# Mutating a minibinder against a molybdenum-pterin binding domain protein

The target is a molybdenum-pterin binding domain protein from Pseudomonadota.

Target sequence: MKVSARNVLEGTVSALKEGAVNAEVDVTLGGGDKLVAVVTLESARSLGLAAGKKVVAVIKAPWVLLAADDGNGCRLSARNVLAGTIESIEVGTVNVEVILTLPGGARIVSVVTKEAAAELGLRPGASASAVIKASSVILGVPA

Starting binder sequence: SDAHAERLLRLVRSMSREQLQEMLLQFVDAALEDGHEGYSREELEEMKASYSAGEIDGAKARENARELAEDLFGDEEVAEEFVDELVSR

Modelled complex:
């Protein structure tokens, strides 16, 4: 498997909800797809996060889980269950890289083991969901 | 792939040292939650304390930051740039 870029998703903060120690950050991507991040309240303030702020979401590809259905409903701790269509699958030596296209056009890269890919029956054109914990979404603020 | 690396390099170069530090801390927190193949929980907690204090100029601290950045971005050149920007004066 060739080295693939991590998920680098440009967007805008559409809402921010502060809790006691954490902030939930809603990010709207360029094509309208939505993503939720959770950062510490200190991080949100240090980064100057507020509605309208331009951000980049970075997600390590192996932290993007894949589900052939919607990820087993409400017992998941993941806040992001992003339904899409498998665009491509690239089989490497030990891993499989999967590119999923969301309805708004955002492309999500997942890296799973060969065993997981076989168990899920992944193929181009099939429906799948990306399952991503909000705490696994790393936010940057470009200047 | 080189287009993705260029986007990541542009991102890293556009961020202040404080923003790079914050990004590193977010990743350490995520690793503490999920576990990390290369670092124990105790090591990650030590890194968190050190990076929160802005202490990244030692050789070991820089090496660890480079490995975390490479894990996050999936690109060695981007990771080197990340650490260079983070520790430059």

All structures and effects on binding described here are computed, not measured by experiment.

## Contacts with the target's strands

The first candidate carries the binder mutations His4Glu + Phe27Ile. His4 grazes target Ala5, while Phe27 rests against target Lys60 and Trp63. The resulting binder is predicted to bind far more tightly than the start and becomes the best design so far. Glu4 lightly touches target Ser4 and Arg6, and Ile27 just reaches target Ile138. Binder Leu11 gains packing against target Gly140 and Val141, although binder Glu33 loses its salt bridge to target Lys133. Removing the ring may let the binder settle closer, and an acid may suit target Arg6, but the two effects cannot be separated.

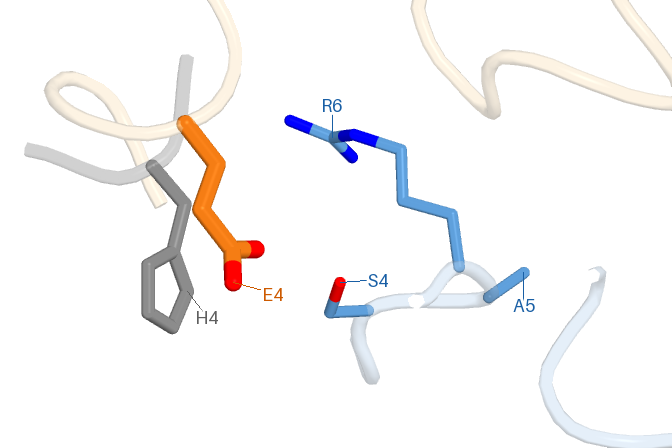
His4Glu near target Ser4, Ala5 and Arg6, with the old side chain gray, the new one orange and target residues blue. Here and below, any dashes link polar atoms that lie close in one sampled model; the text follows the consensus of the predictions, so the two can differ.

In Arg7Glu + Ile27Thr, the original arginine forms a salt bridge with target Glu10 and a hydrogen bond to the backbone of target Val8; the isoleucine grazes target Ile138. Introduced into the best design so far, the pair is a large predicted setback and is discarded. Thr27 keeps the light contact, but Glu7 puts a negative charge beside target Glu10, which probably repels it.

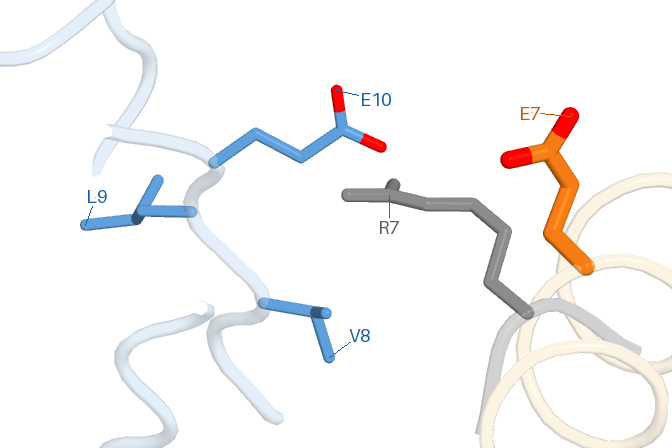
Arg7Glu with target Val8, Leu9 and Glu10.

Asp71Lys replaces a helix 4 residue that forms a salt bridge with target Lys60. The change is predicted to hurt binding, so Asp71 stays. Lys71 hardly contacts target Lys60, and repulsion between the two lysines is a likely cause.

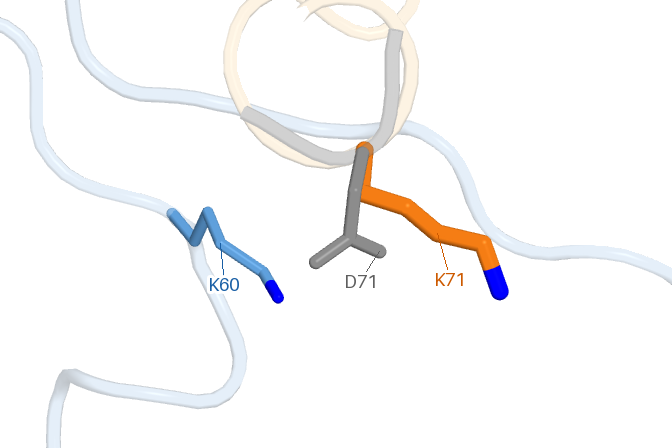
Asp71Lys with target Lys60.

## The binder's first loop and its helices

Met15Leu + Glu22Tyr alters a loop methionine lying against target Gly140 and Val141, and a helix 2 glutamate that hydrogen-bonds to target Ser43, contacts target Ser46 and Leu47, and sits near target Glu42. The candidate is predicted to bind far more loosely than the best design so far and is dropped. It cannot be placed reliably on the target, so contacts offer no explanation.

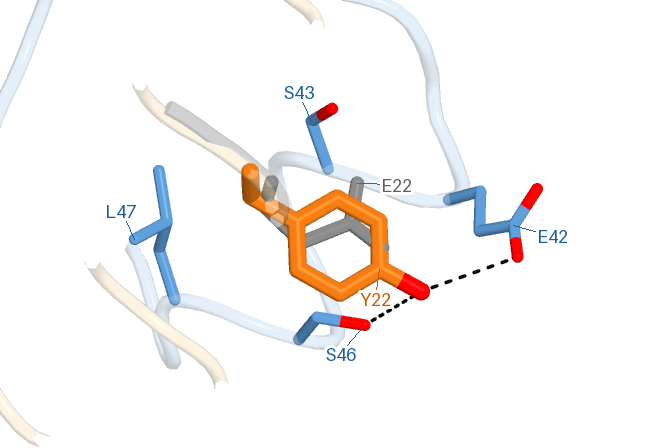
Glu22Tyr with target Glu42, Ser43, Ser46 and Leu47.

Met15Val + Glu22Lys replaces the same two side chains. In this binder, the pair is a large setback for modelled binding and is not kept. The bound arrangement is again uncertain, and neither mutation can be blamed alone.

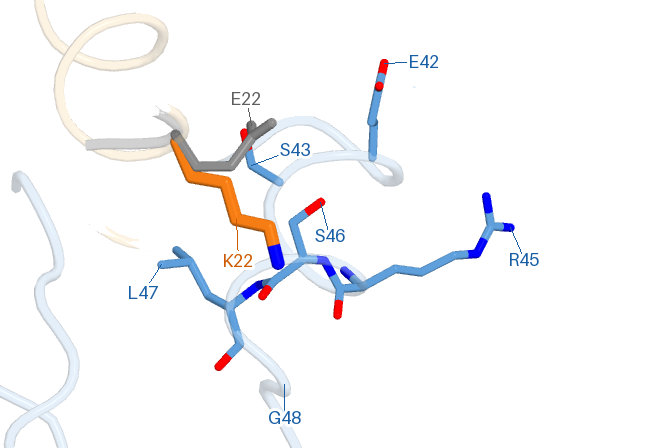
Glu22Lys, laid onto the earlier design's pose, with target Glu42, Ser43, Arg45, Ser46 and Leu47.

Arg7Ile + Leu72Ile removes the arginine paired with target Glu10 and a leucine that contacts target Val58, Trp63 and Ile138. The change greatly helps predicted binding, and both mutations are carried forward. Ile7 lies against target Val8, Glu10 and Val56, and Ile72 against target Val58, Lys60 and Trp63, while binder Ile27 now packs against target Ile138. Branched nonpolar side chains plausibly suit these valine-rich strands well enough to outweigh the lost salt bridge.

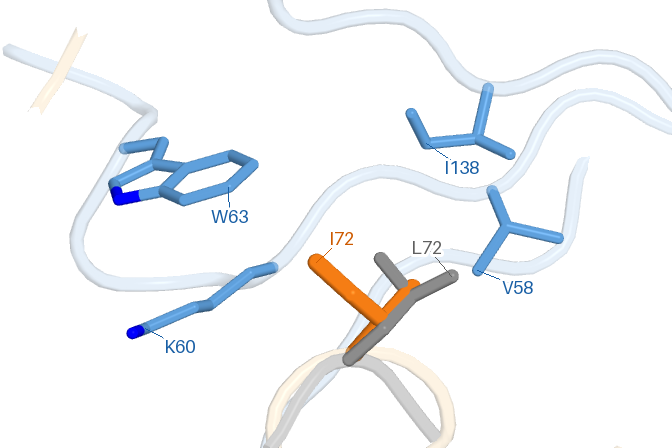
Leu72Ile with target Val58, Lys60, Trp63 and Ile138.

## The binder's N-terminus and helix 2

In Ser1Gly + Gln19Ala, the serine being replaced brushes target Arg6, and the glutamine rests on target Leu47 and Val141. The candidate is expected to bind about as tightly as the best design so far, which is retained. Gly1 makes no lasting contact, and Ala19 only grazes the glutamine's partners, suggesting that this packing contributes little.

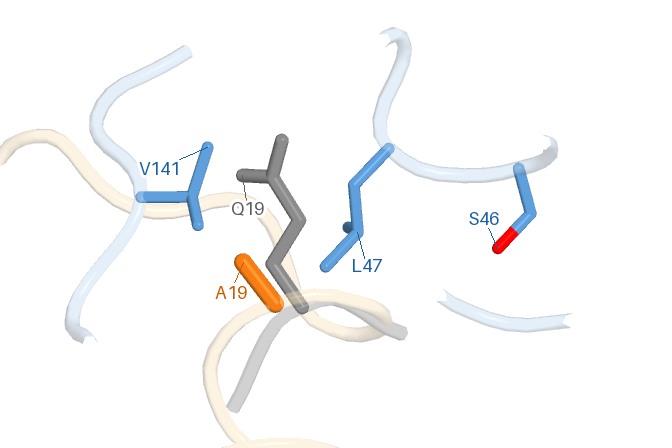
Gln19Ala with target Ser46, Leu47 and Val141.

Ala5Glu + Gln19Val changes the same glutamine and an alanine that just reaches target Arg6. Introduced together, they are a major predicted setback and are discarded. Glu5 still grazes target Arg6, and Val19 contacts target Leu47, Gly140 and Val141, but the binder shifts and its Ile7 loses contact with target Val8 and Glu10. Valine branches close to the backbone and may fit poorly here, though Glu5 could also contribute.

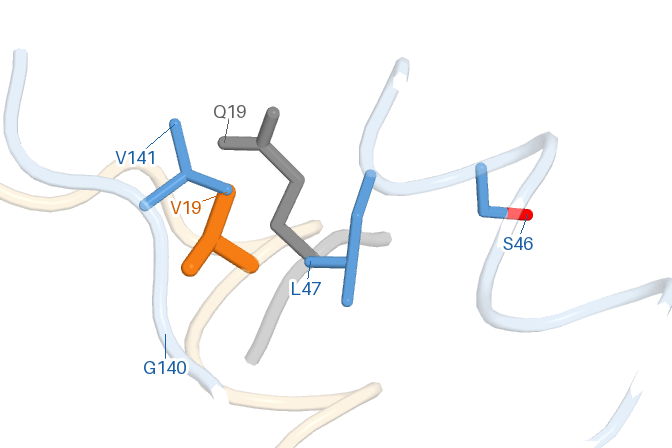
Gln19Val with target Leu47, Gly140 and Val141.

Gln19Ala alone shortens the side chain lying on target Leu47 and Val141. The change is roughly neutral for computed binding and is not adopted. Both contacts become slight, which supports the view that a long side chain is unnecessary here.

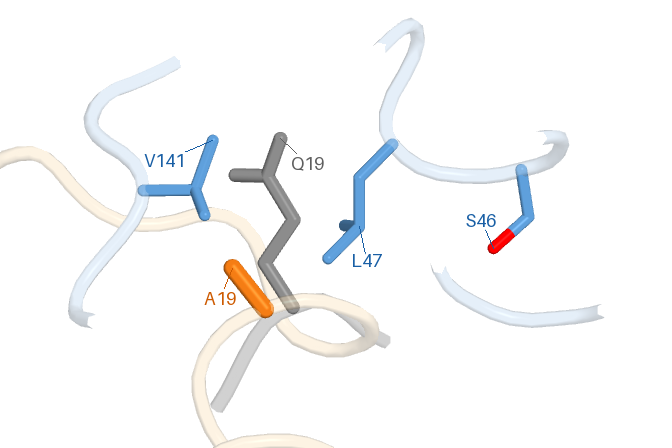
Gln19Ala beside target Ser46, Leu47 and Val141.

Glu22Ala removes the acid that hydrogen-bonds to target Ser43 and lies close to target Glu42. The resulting binder is predicted to bind more tightly and becomes the best design so far. Ala22 still contacts target Ser43 and Leu47, and binder Glu4 gains a salt bridge with target Arg6. Relief of charge repulsion probably repays the lost hydrogen bond.

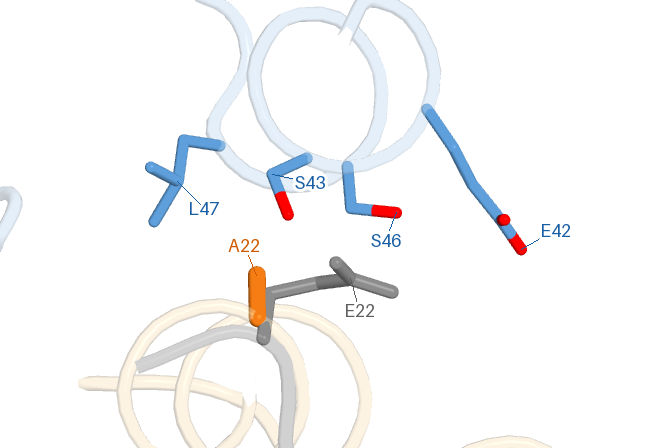
Glu22Ala with target Glu42, Ser43, Ser46 and Leu47.

## The target's terminal segments and their neighbors

In Gln26Trp + Gly74Leu, the original glutamine contacts target Val39, Ile138 and Leu139 and hydrogen-bonds to that leucine's backbone; the glycine's backbone bonds to target Ser4. In this binder, the pair is a severe predicted setback and is dropped. Trp26 touches more of the target but lacks the hydrogen bond, Leu74 meets target Ala5 and Arg6 in place of the serine, and binder Met15 and Gln19 lose their packing against target Val141. Added bulk apparently cannot replace well-placed hydrogen bonds.

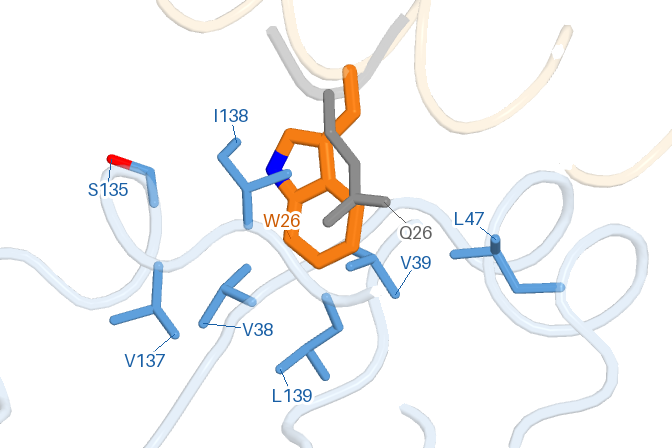
Gln26Trp with target Val39, Leu47, Val137, Ile138 and Leu139.

Met15Ile + Met23Val exchanges two methionines, the first lying on target Gly140 and Val141, the second on target Ile138 and Gly140. The change is predicted to hurt binding greatly, so both methionines stay. The replacements only skim the target, and binder Ile7 and Leu11 also lose contacts. Shorter, branched side chains probably cannot reach the backbone exposed at the target's glycine.

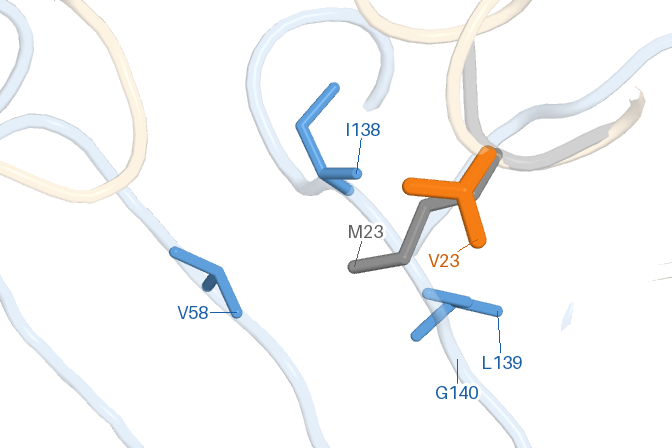
Met23Val with target Val58, Ile138, Leu139 and Gly140.

Ser1Gln alters the terminal residue that brushes target Arg6. This candidate is modelled to bind about as tightly as the best design so far and is not kept. Gln1 finds no stable partner, as expected of a position at the fringe of the interface.

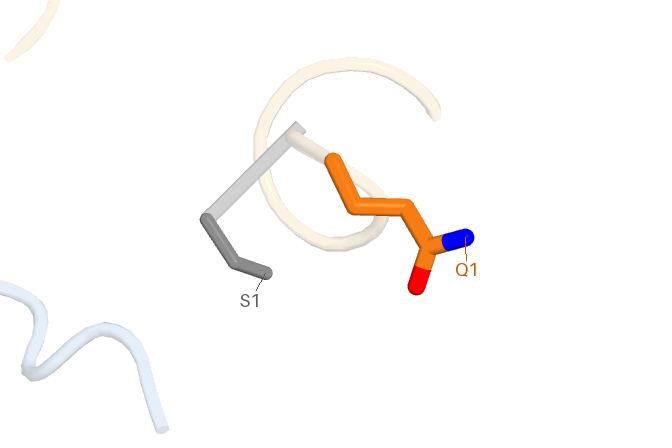
Ser1Gln, with the old binder laid onto the new pose and no target residue near enough to draw.

Ser14Ile + Met15Ser replaces a serine hydrogen-bonded to the backbone of target Ala143, along with the methionine covering target Gly140 and Val141. Introduced here, the pair is a predicted setback and is set aside. Ile14 contacts target Pro142, while Ser15 scarcely reaches target Val141. Losing the hydrogen bond, the methionine's packing or both may loosen the hold on the target's tail.

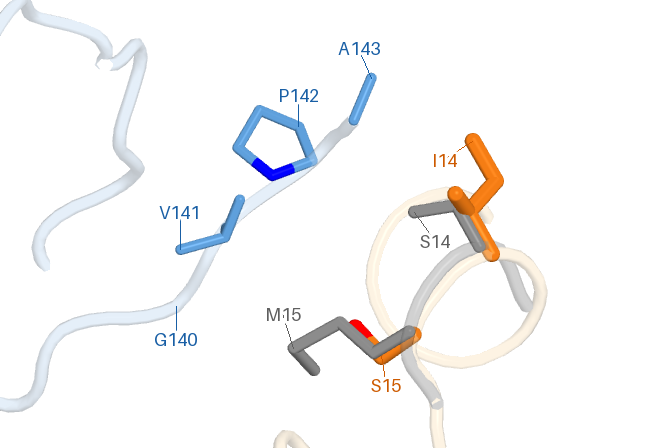
Ser14Ile + Met15Ser with target Gly140, Val141, Pro142 and Ala143.

Met15His + Asp71Glu changes that methionine and the aspartate paired with target Lys60. The change strongly hurts predicted binding and is discarded. Glu71 preserves the salt bridge, and His15 contacts target Val141 and bonds to its backbone, but no longer covers target Gly140. Lost methionine packing is a plausible cause, although the longer acid may share responsibility.

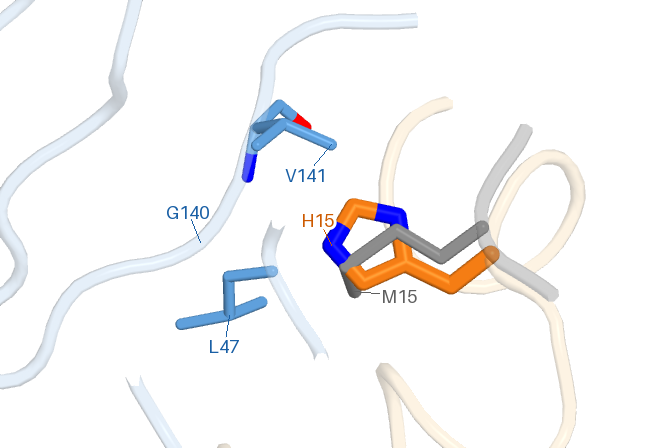
Met15His with target Leu47, Gly140 and Val141.

Gln26Phe + Asp34Leu removes the glutamine bonded to target Leu139 and an aspartate that touches target Trp63, pairs with target Lys133 and hydrogen-bonds to target Ser136. The result is predicted to be a far looser binder than the best design so far and is dropped. Both new side chains pack against the target, but the polar bonds disappear, probably leaving target groups without partners.

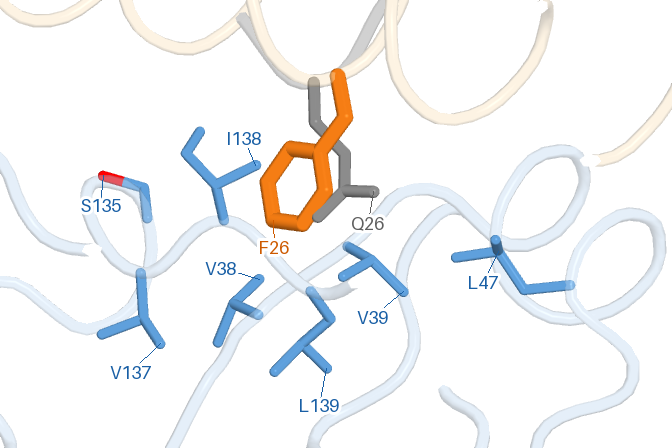
Gln26Phe with target Val39, Val137, Ile138 and Leu139.

Glu4Asp + Asp71Ser alters the acids that form salt bridges with target Arg6 and Lys60, respectively. In this binder, the pair is predicted to be about neutral and is not adopted. Asp4 keeps a contact with target Val8 and Ser71 grazes target Lys60, but both bridges are gone. They appear dispensable, which favors repulsion as the explanation for Asp71Lys.

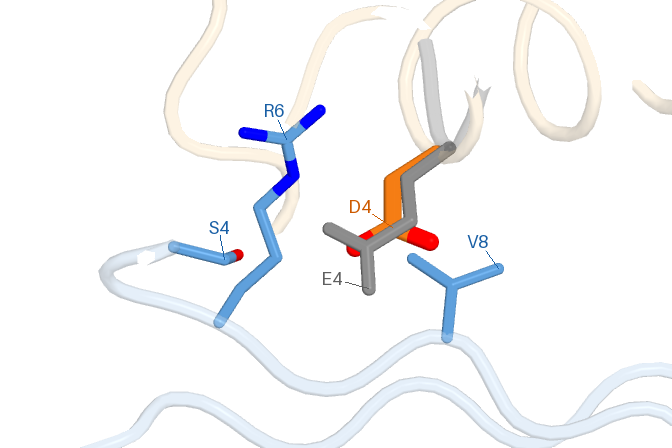
Glu4Asp with target Ser4, Arg6 and Val8.

Leu8Pro + Glu18Arg replaces a helix 1 leucine resting on target Val8 and a glutamate that brushes target Ser46. The change is expected to hurt binding severely and is rejected. Pro8 still contacts target Val8 and Arg18 hydrogen-bonds to target Ser46, but binder Glu4 loses its hold on target Arg6 and Val8. Proline lacks a backbone amide hydrogen and may distort the helix, though its effect is not isolated.

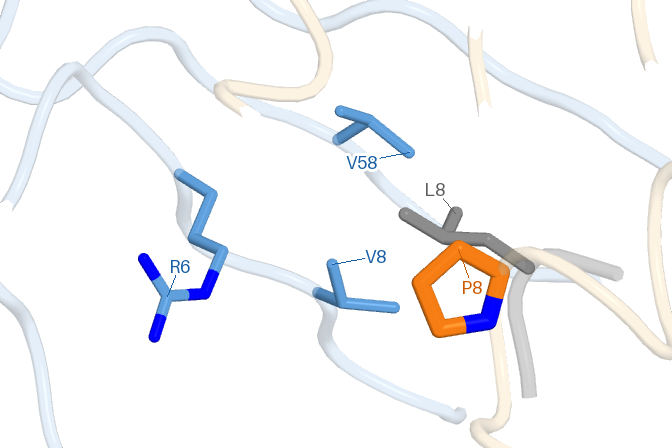
Leu8Pro with target Arg6, Val8 and Val58.

## The whole interface

The best design overall carries His4Glu + Arg7Ile + Glu22Ala + Phe27Ile + Leu72Ile and is predicted to bind far more tightly than the start, with a confidently modelled interface.

Final binder sequence: SDAEAEILLRLVRSMSREQLQAMLLQIVDAALEDGHEGYSREELEEMKASYSAGEIDGAKARENARELAEDIFGDEEVAEEFVDELVSR

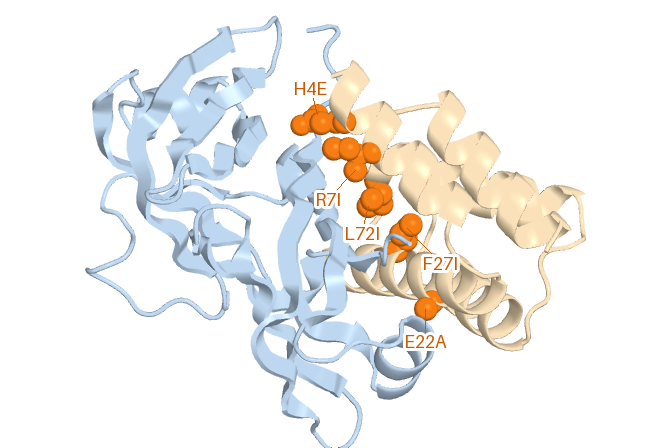
The final complex, with the target pale blue, the binder pale orange and side chains that differ from the start as orange spheres.

The predictions favor nonpolar packing across the target's strands and tail: binder Ile7, Leu8, Leu11 and Ile72 over the target's valines, and long, flexible Met15 and Met23 against target Gly140. They also favor polar side chains with specific partners, notably binder Gln26 at the backbone of target Leu139 and binder Asp34 beside target Lys133 and Ser136. A small, uncharged residue suits binder position 22, and an acid at 4 together with isoleucine at 27 fares well. Because most mutations come in pairs, many of these preferences remain inferences.

Binder position 1 is tolerant, 19 accepts alanine, and 71 appears not to need its salt bridge. The predictions argue against acids facing target Glu10 or Glu42, lysine facing target Lys60, aromatic rings at binder position 26, replacement of either interface methionine, and proline within helix 1.